Substitutions in a minibinder against a bacterial pyridoxamine 5'-phosphate oxidase N-terminal domain-containing protein

Target sequence: MQALNQEVIEAWENREGAIVLTTISPEGIPNAIYAGCVYLHENKQIVVADNYFNKTKQNIENGSKGSILFLTKERKSYQLKGTFSYHHQGPLYEEMKRINPPQHPGHAAVALHIEEVYKGAERLN

Starting binder sequence: DEEEEEERMKRIRKVKKKAKEKGLTEYSEVLRYFRKNGLTEADLLLYLRVHPDDPVLEYYMRHGGGYFYYYQ

Backbone model:
Amino acid sequence: MQALNQEVIEAWENREGAIVLTTISPEGIPNAIYAGCVYLHENKQIVVADNYFNKTKQNIENGSKGSILFLTKERKSYQLKGTFSYHHQGPLYEEMKRINPPQHPGHAAVALHIEEVYKGAERLN
Amino acid sequence: DEEEEEERMKRIRKVKKKAKEKGLTEYSEVLRYFRKNGLTEADLLLYLRVHPDDPVLEYYMRHGGGYFYYYQ
Repeated sequence: MQALNQEVIEAWENREGAIVLTTISPEGIPNAIYAGCVYLHENKQIVVADNYFNKTKQNIENGSKGSILFLTKERKSYQLKGTFSYHHQGPLYEEMKRINPPQHPGHAAVALHIEEVYKGAERLN
Repeated sequence: DEEEEEERMKRIRKVKKKAKEKGLTEYSEVLRYFRKNGLTEADLLLYLRVHPDDPVLEYYMRHGGGYFYYYQ
């Protein structure tokens, strides 16, 4: 997996508000959630803490691809599309647990393995 | 282990102190400064986890997507 382009890393740093995580059921029904317990890992993937997933978790367990949509302070829209991995143990899980707020359950670390990057309609990779 | 964690945290605190001296108060500014100094977003979040009184945490909660809890 390749590191993100510098533009995308800087856009991520400059994001405003919660991100939107989107998954899809086997029946083709999308589920979108706001997520704030998120961070960039190794400049190449986004980790989201599973604190309160429900349908999102079910979709990921059923093999959903998905996306993360975020807006920058300059109101530029970026979308990261790819596949997920679900970690309820191991190094990524442990890192997430160390940083997750203590009042939240931190059931797992979900990594989005980024395959496609968009700025608006333009594909950047 | 505890020794590696303590050493990492000392480095994080040094860089965060320098960010404060430069007047960086927004999460995005501090995050960019961390990257430029070889630290990660996880490092910044760890700092805020163990220093919950730091004003950057309040900024993060208000502007940086904080701890949103409305999942489905």

All structures and outcomes here were computed, not measured in an assay.

The first candidate carried Y59V, at a tyrosine in the binder's fourth helix that had no stable contact with the target. The change decreased predicted affinity relative to the parent, the best design so far. Valine made no stable contact either, so the interface did not explain the loss, though valine's poor fit to helices may have mattered.

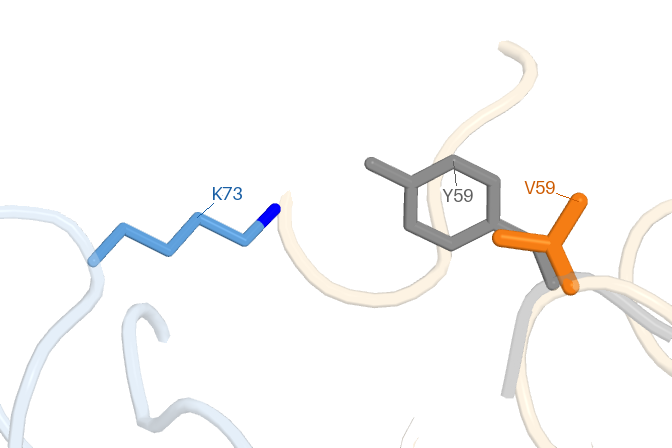
Y59V near target K73, with the old side chain in gray, the new one in orange and target residues in blue. Here and below, any dashes link polar atoms that lie close in one sampled model; some don't hold up in repeat predictions, and the text doesn't count them.

In S28D+L45I, the serine in helix 2 had hydrogen-bonded to target K73, and the leucine in helix 3 had rested against target Y39 and I99. According to the model, the pair likely diminished binding greatly. No reliable binding mode emerged. Aspartate might have been expected to suit a lysine, and isoleucine kept leucine's hydrophobicity, so shape may have mattered at either site.

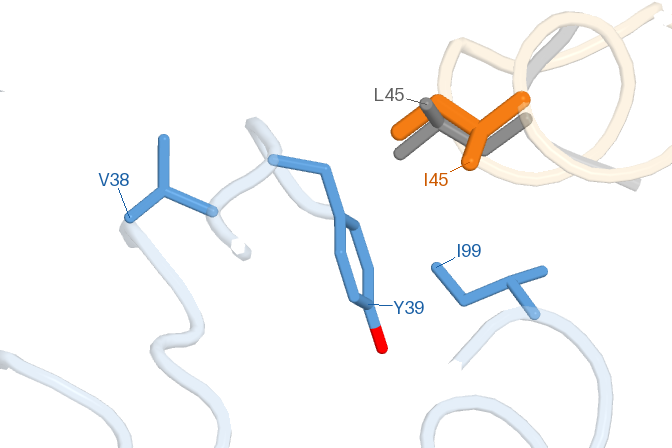
L45I with target V38, Y39 and I99.

E5L+L31A replaced a helix 1 glutamate that grazed target R98 and a helix 2 leucine that lay against target E13. With both in place, the target was predicted to be engaged about as well as by the parent, which was retained. L5 had no lasting contact and A31 only brushed E13, while binder F68 settled against target P101. The leucine's bulk at position 31 seemed dispensable, unless other changes compensated.

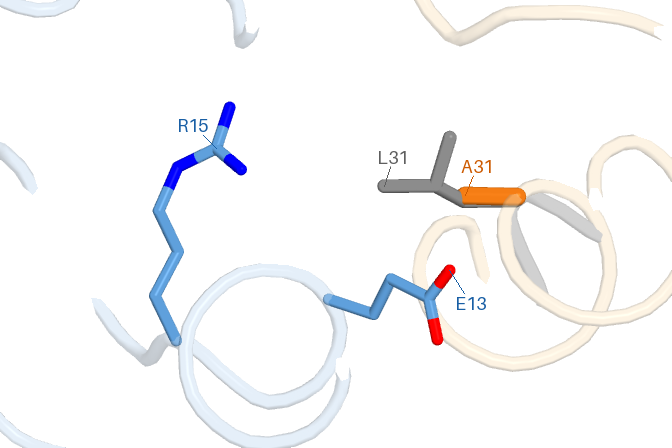
L31A with target E13 and R15.

L31P+E41N changed that same leucine and a glutamate in helix 3. Binder E41 had formed a salt bridge with target R15, hydrogen-bonded to W12 and the L40 backbone, and leaned on Y39. Predicted binding went sharply down, and the model could not place the binder with confidence. Proline can disrupt a helix and asparagine lacks the charge to pair with R15, so either could have been responsible.

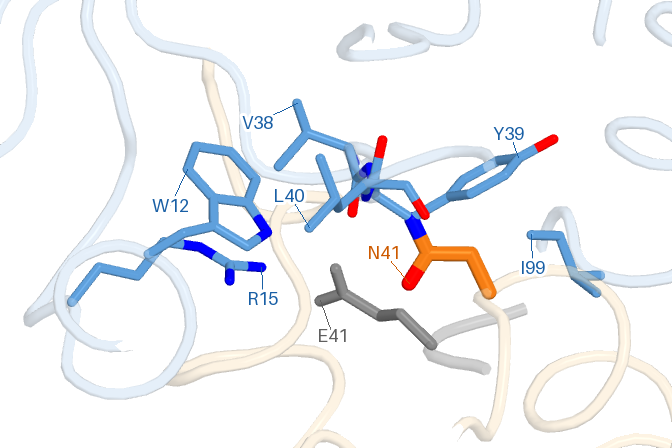
E41N overlaid on the parent's pose, with target W12, R15, Y39 and L40.

Y71M altered a tyrosine in the binder's tail that sat against target Y52. It left predicted affinity essentially unaltered and was not kept. Methionine made no persistent contact, but binder R49, F68 and Y69 picked up target I99, Y34 and C37, respectively, perhaps offsetting the lost aromatic packing.

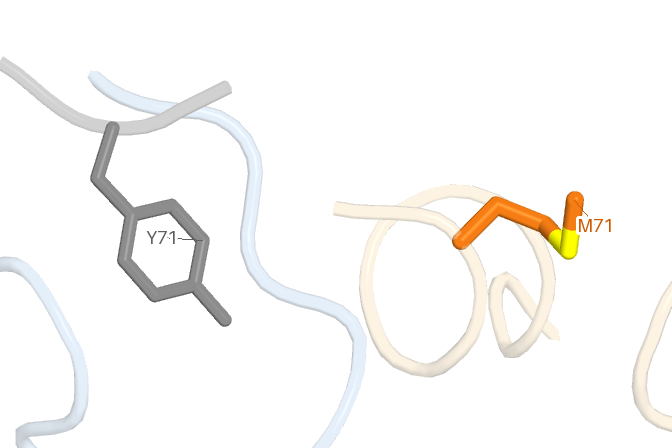
Y71M with the old binder overlaid on the new pose and no target residue near enough to draw.

Y60V replaced a helix 4 tyrosine that hydrogen-bonded to the backbone of target G36. The model indicated that it likely diminished binding. Valine held no contact with the target, although binder R49 gained one with I99. The short side chain, lacking a hydroxyl, presumably could neither reach G36 nor bond to it.

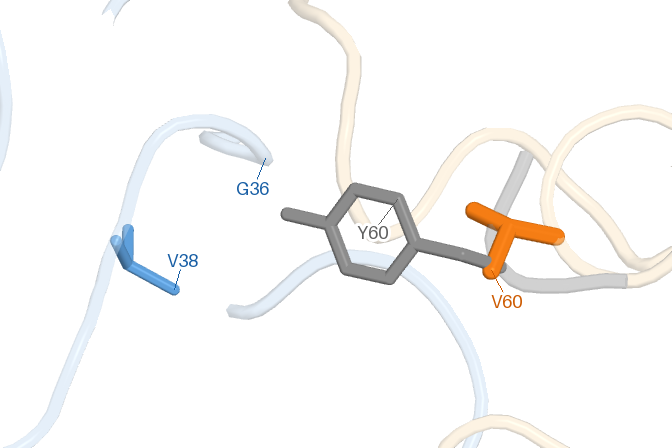
Y60V with target G36 and V38.

R35Y changed a helix 2 arginine that lay across target I9 and E13 and formed a salt bridge with the latter. The modelled candidate engaged the target far worse than the parent, with no dependable docking arrangement. This acidic target helix probably suited a long, flexible cation better than a neutral ring.

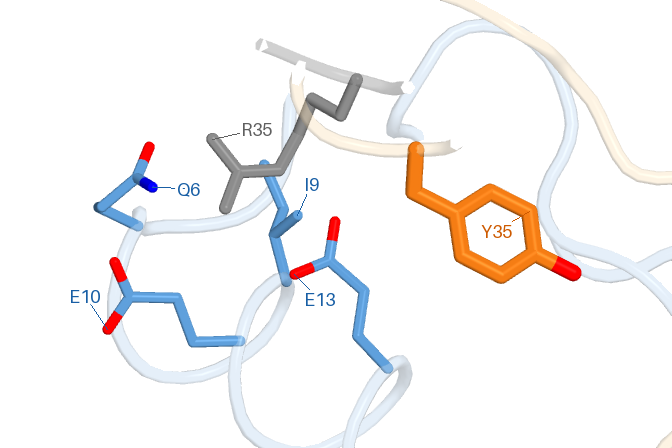
R35Y overlaid on the parent's pose, with target Q6, I9, E10 and E13.

E5M+F68G replaced the glutamate that grazed target R98 and a tail phenylalanine with no stable contact. Predicted binding went up, and this candidate became the parent. M5 packed against R98, and the G68 backbone hydrogen-bonded to target H104. Binder Y69 also reached target A18, while binder R8 formed a salt bridge with target E95, despite lying near the like charge of R98. Methionine's reach or glycine's backbone freedom could have helped, but neither was tested alone.

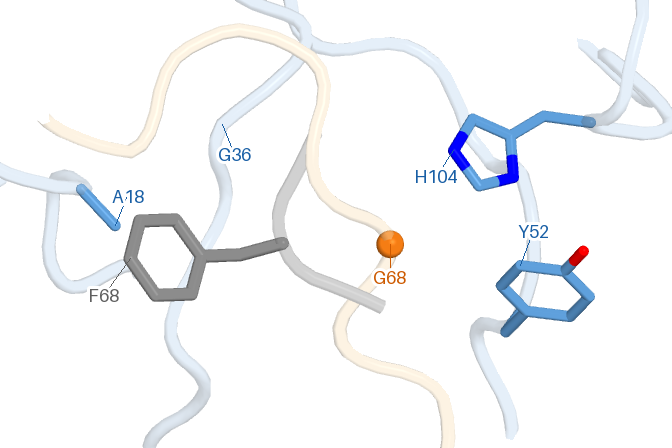
F68G with target A18, G36, Y52 and H104.

R8W+S28Q changed the helix 1 arginine now paired with target E95 and the serine bonded to target K73. By the model's account, binding was likely much diminished, and the binder's placement became uncertain. Tryptophan could not keep the salt bridge, and glutamine may have been too long for the serine's site, though their effects could not be separated.

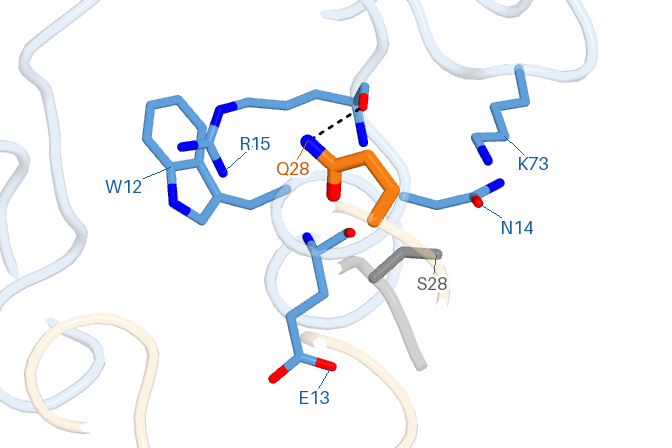
S28Q with target W12, E13, N14, R15 and K73.

R35Y+Q72M combined the earlier substitution of the arginine facing target E13 with one at the binder's last residue. Q72 had rested on target I33 and made backbone hydrogen bonds with N54 and K55. The target was predicted to be held far less well than by the parent, and no convincing complex formed. R35Y alone had done the same in the starting design, so this revealed little about Q72M.

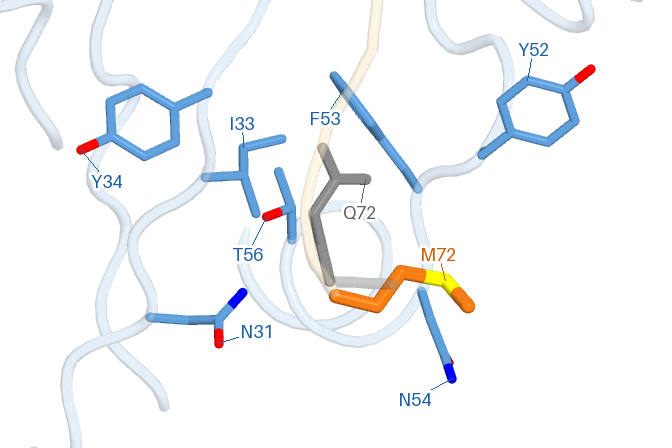
Q72M with target I33, Y52, F53 and N54.

H51N changed a binder loop histidine that had no lasting contact with the target. Predicted binding stayed flat, and the parent stood. Asparagine also stayed clear of the target, consistent with a position outside the interface, and binder Y69 lost its contact with target A18 at no evident cost.

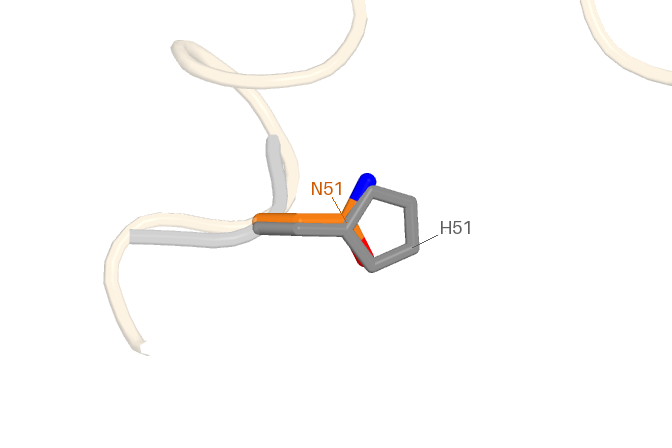
H51N, with no target residue near enough to draw.

S28L+Y69F altered the serine bonded to target K73 and a tail tyrosine nestled against target A18 and Y34. Together they greatly decreased predicted affinity, leaving no trustworthy pose. Each removed a hydroxyl, but only the serine's had a modelled hydrogen bond to the target. All the candidates that replaced S28 had fared badly, which cast suspicion on that position, although each carried a second substitution.

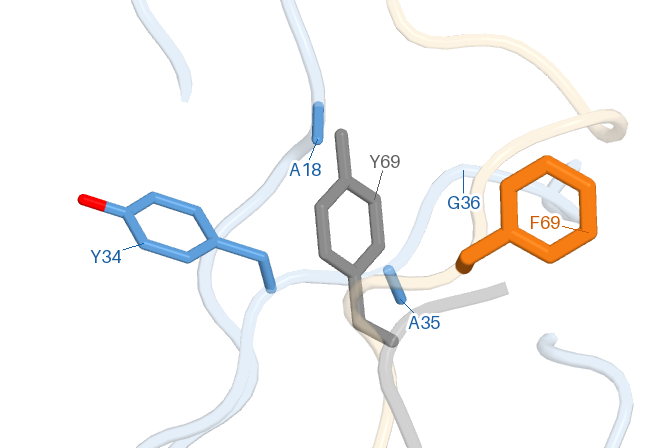
Y69F overlaid on the parent's pose, with target A18, Y34, A35 and G36.

G64L replaced a helix 4 glycine that only skimmed target G17, A18 and G36. The model suggested that it likely enhanced binding, and it was carried forward. Leucine packed against target R15, the backbone of binder Y67 bonded to target H104, and binder Y69 shifted from A18 onto Y52 and H104. Binder G66 gave up a backbone hydrogen bond to G36. Leucine probably covered the nonpolar stem of R15 and may also have steadied the helix.

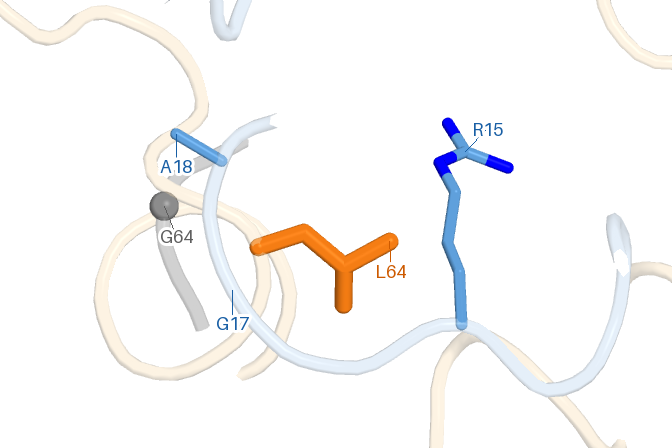
G64L with target R15, G17 and A18.

E41W changed only the helix 3 glutamate that linked target W12, R15, Y39 and L40. With tryptophan there, modelled engagement was far worse than the parent's, and the binder found no well-defined position. Like asparagine earlier, tryptophan lacked a carboxylate, which suggested that this site depended on a negative group able to accept hydrogen bonds. Its bulk may have added crowding.

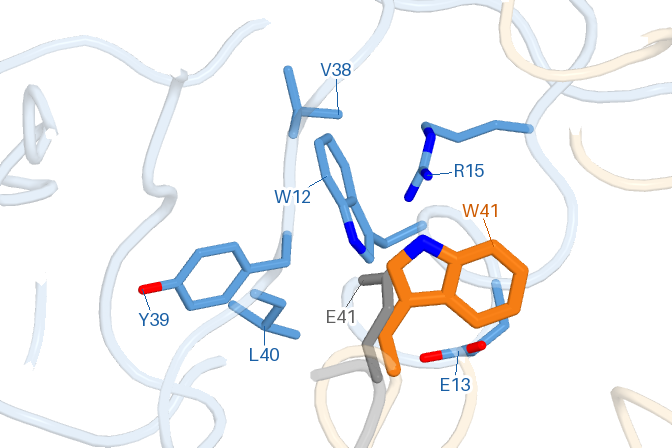
E41W with target W12, R15, Y39 and L40.

A42R+L64I replaced a helix 3 alanine tucked against target Y39 and E95, and the new leucine on target R15. Predicted binding went steeply down. Yet R42 kept the packing and added a salt bridge to E95, while I64 still met R15 and formed a backbone hydrogen bond with target A18. Binder R35 and L46 gained target E10 and I99, respectively. However, binder R8 lost E95, R35 left I9, and Y67 lost its bond to H104. R42 may have displaced R8, or branched isoleucine may have disturbed the helix and tail; the contacts did not settle which.

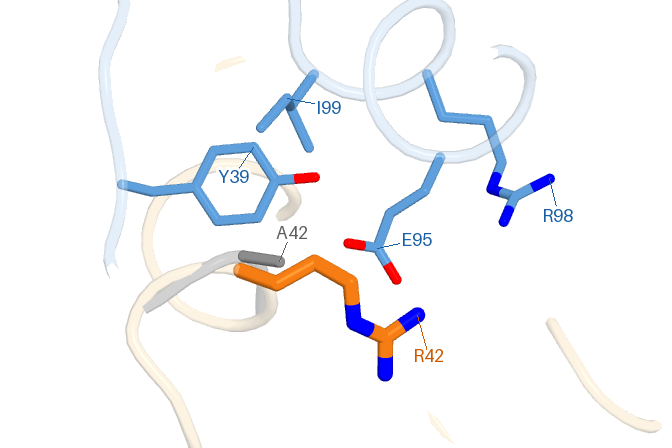
A42R with target Y39, E95, R98 and I99.

R49K changed a helix 3 arginine that hydrogen-bonded to the backbone of target N100 and lay against P102. It left predicted affinity about the same and was not adopted. Lysine bonded to the backbones of target K97, R98 and N100 and packed along R98, I99 and N100. Either long cation apparently suited these backbone carbonyls.

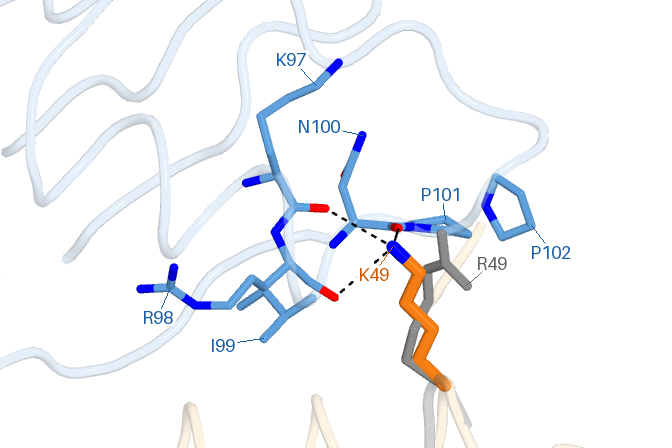
R49K with target K97, R98, I99, N100 and P102.

The best design carried E5M+F68G+G64L. It was predicted to bind far better than the starting design, with a confidently modelled interface.

Final binder sequence: DEEEMEERMKRIRKVKKKAKEKGLTEYSEVLRYFRKNGLTEADLLLYLRVHPDDPVLEYYMRHLGGYGYYYQ

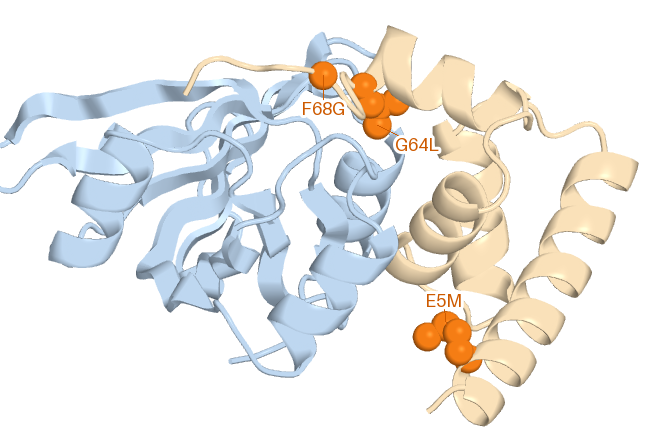
The final complex, with the target in pale blue, the binder in pale orange and side chains that differ from the start as orange spheres.

Overall, the predictions favored a binder with glutamate at position 41 to meet target W12, R15 and L40, arginine at 35 facing E13, and tyrosine at 60 reaching the G36 backbone. They also favored leucine over glycine at 64, against target R15, and methionine at 5 together with glycine at 68. Position 49 accepted arginine or lysine, and positions 51 and 71 tolerated the substitutions tried. Paired substitutions gave weaker support for keeping binder S28 beside target K73, R8 beside E95, and the compact A42 and hydrophobic L45 against Y39.

The predictions argued against neutral aromatic rings at binder positions 35 and 41, valine at 59 or 60, and, less certainly, proline in helix 2 or anything larger than serine at 28. Added contacts were not enough in themselves: the candidates the model preferred extended the interface while preserving its charged anchors.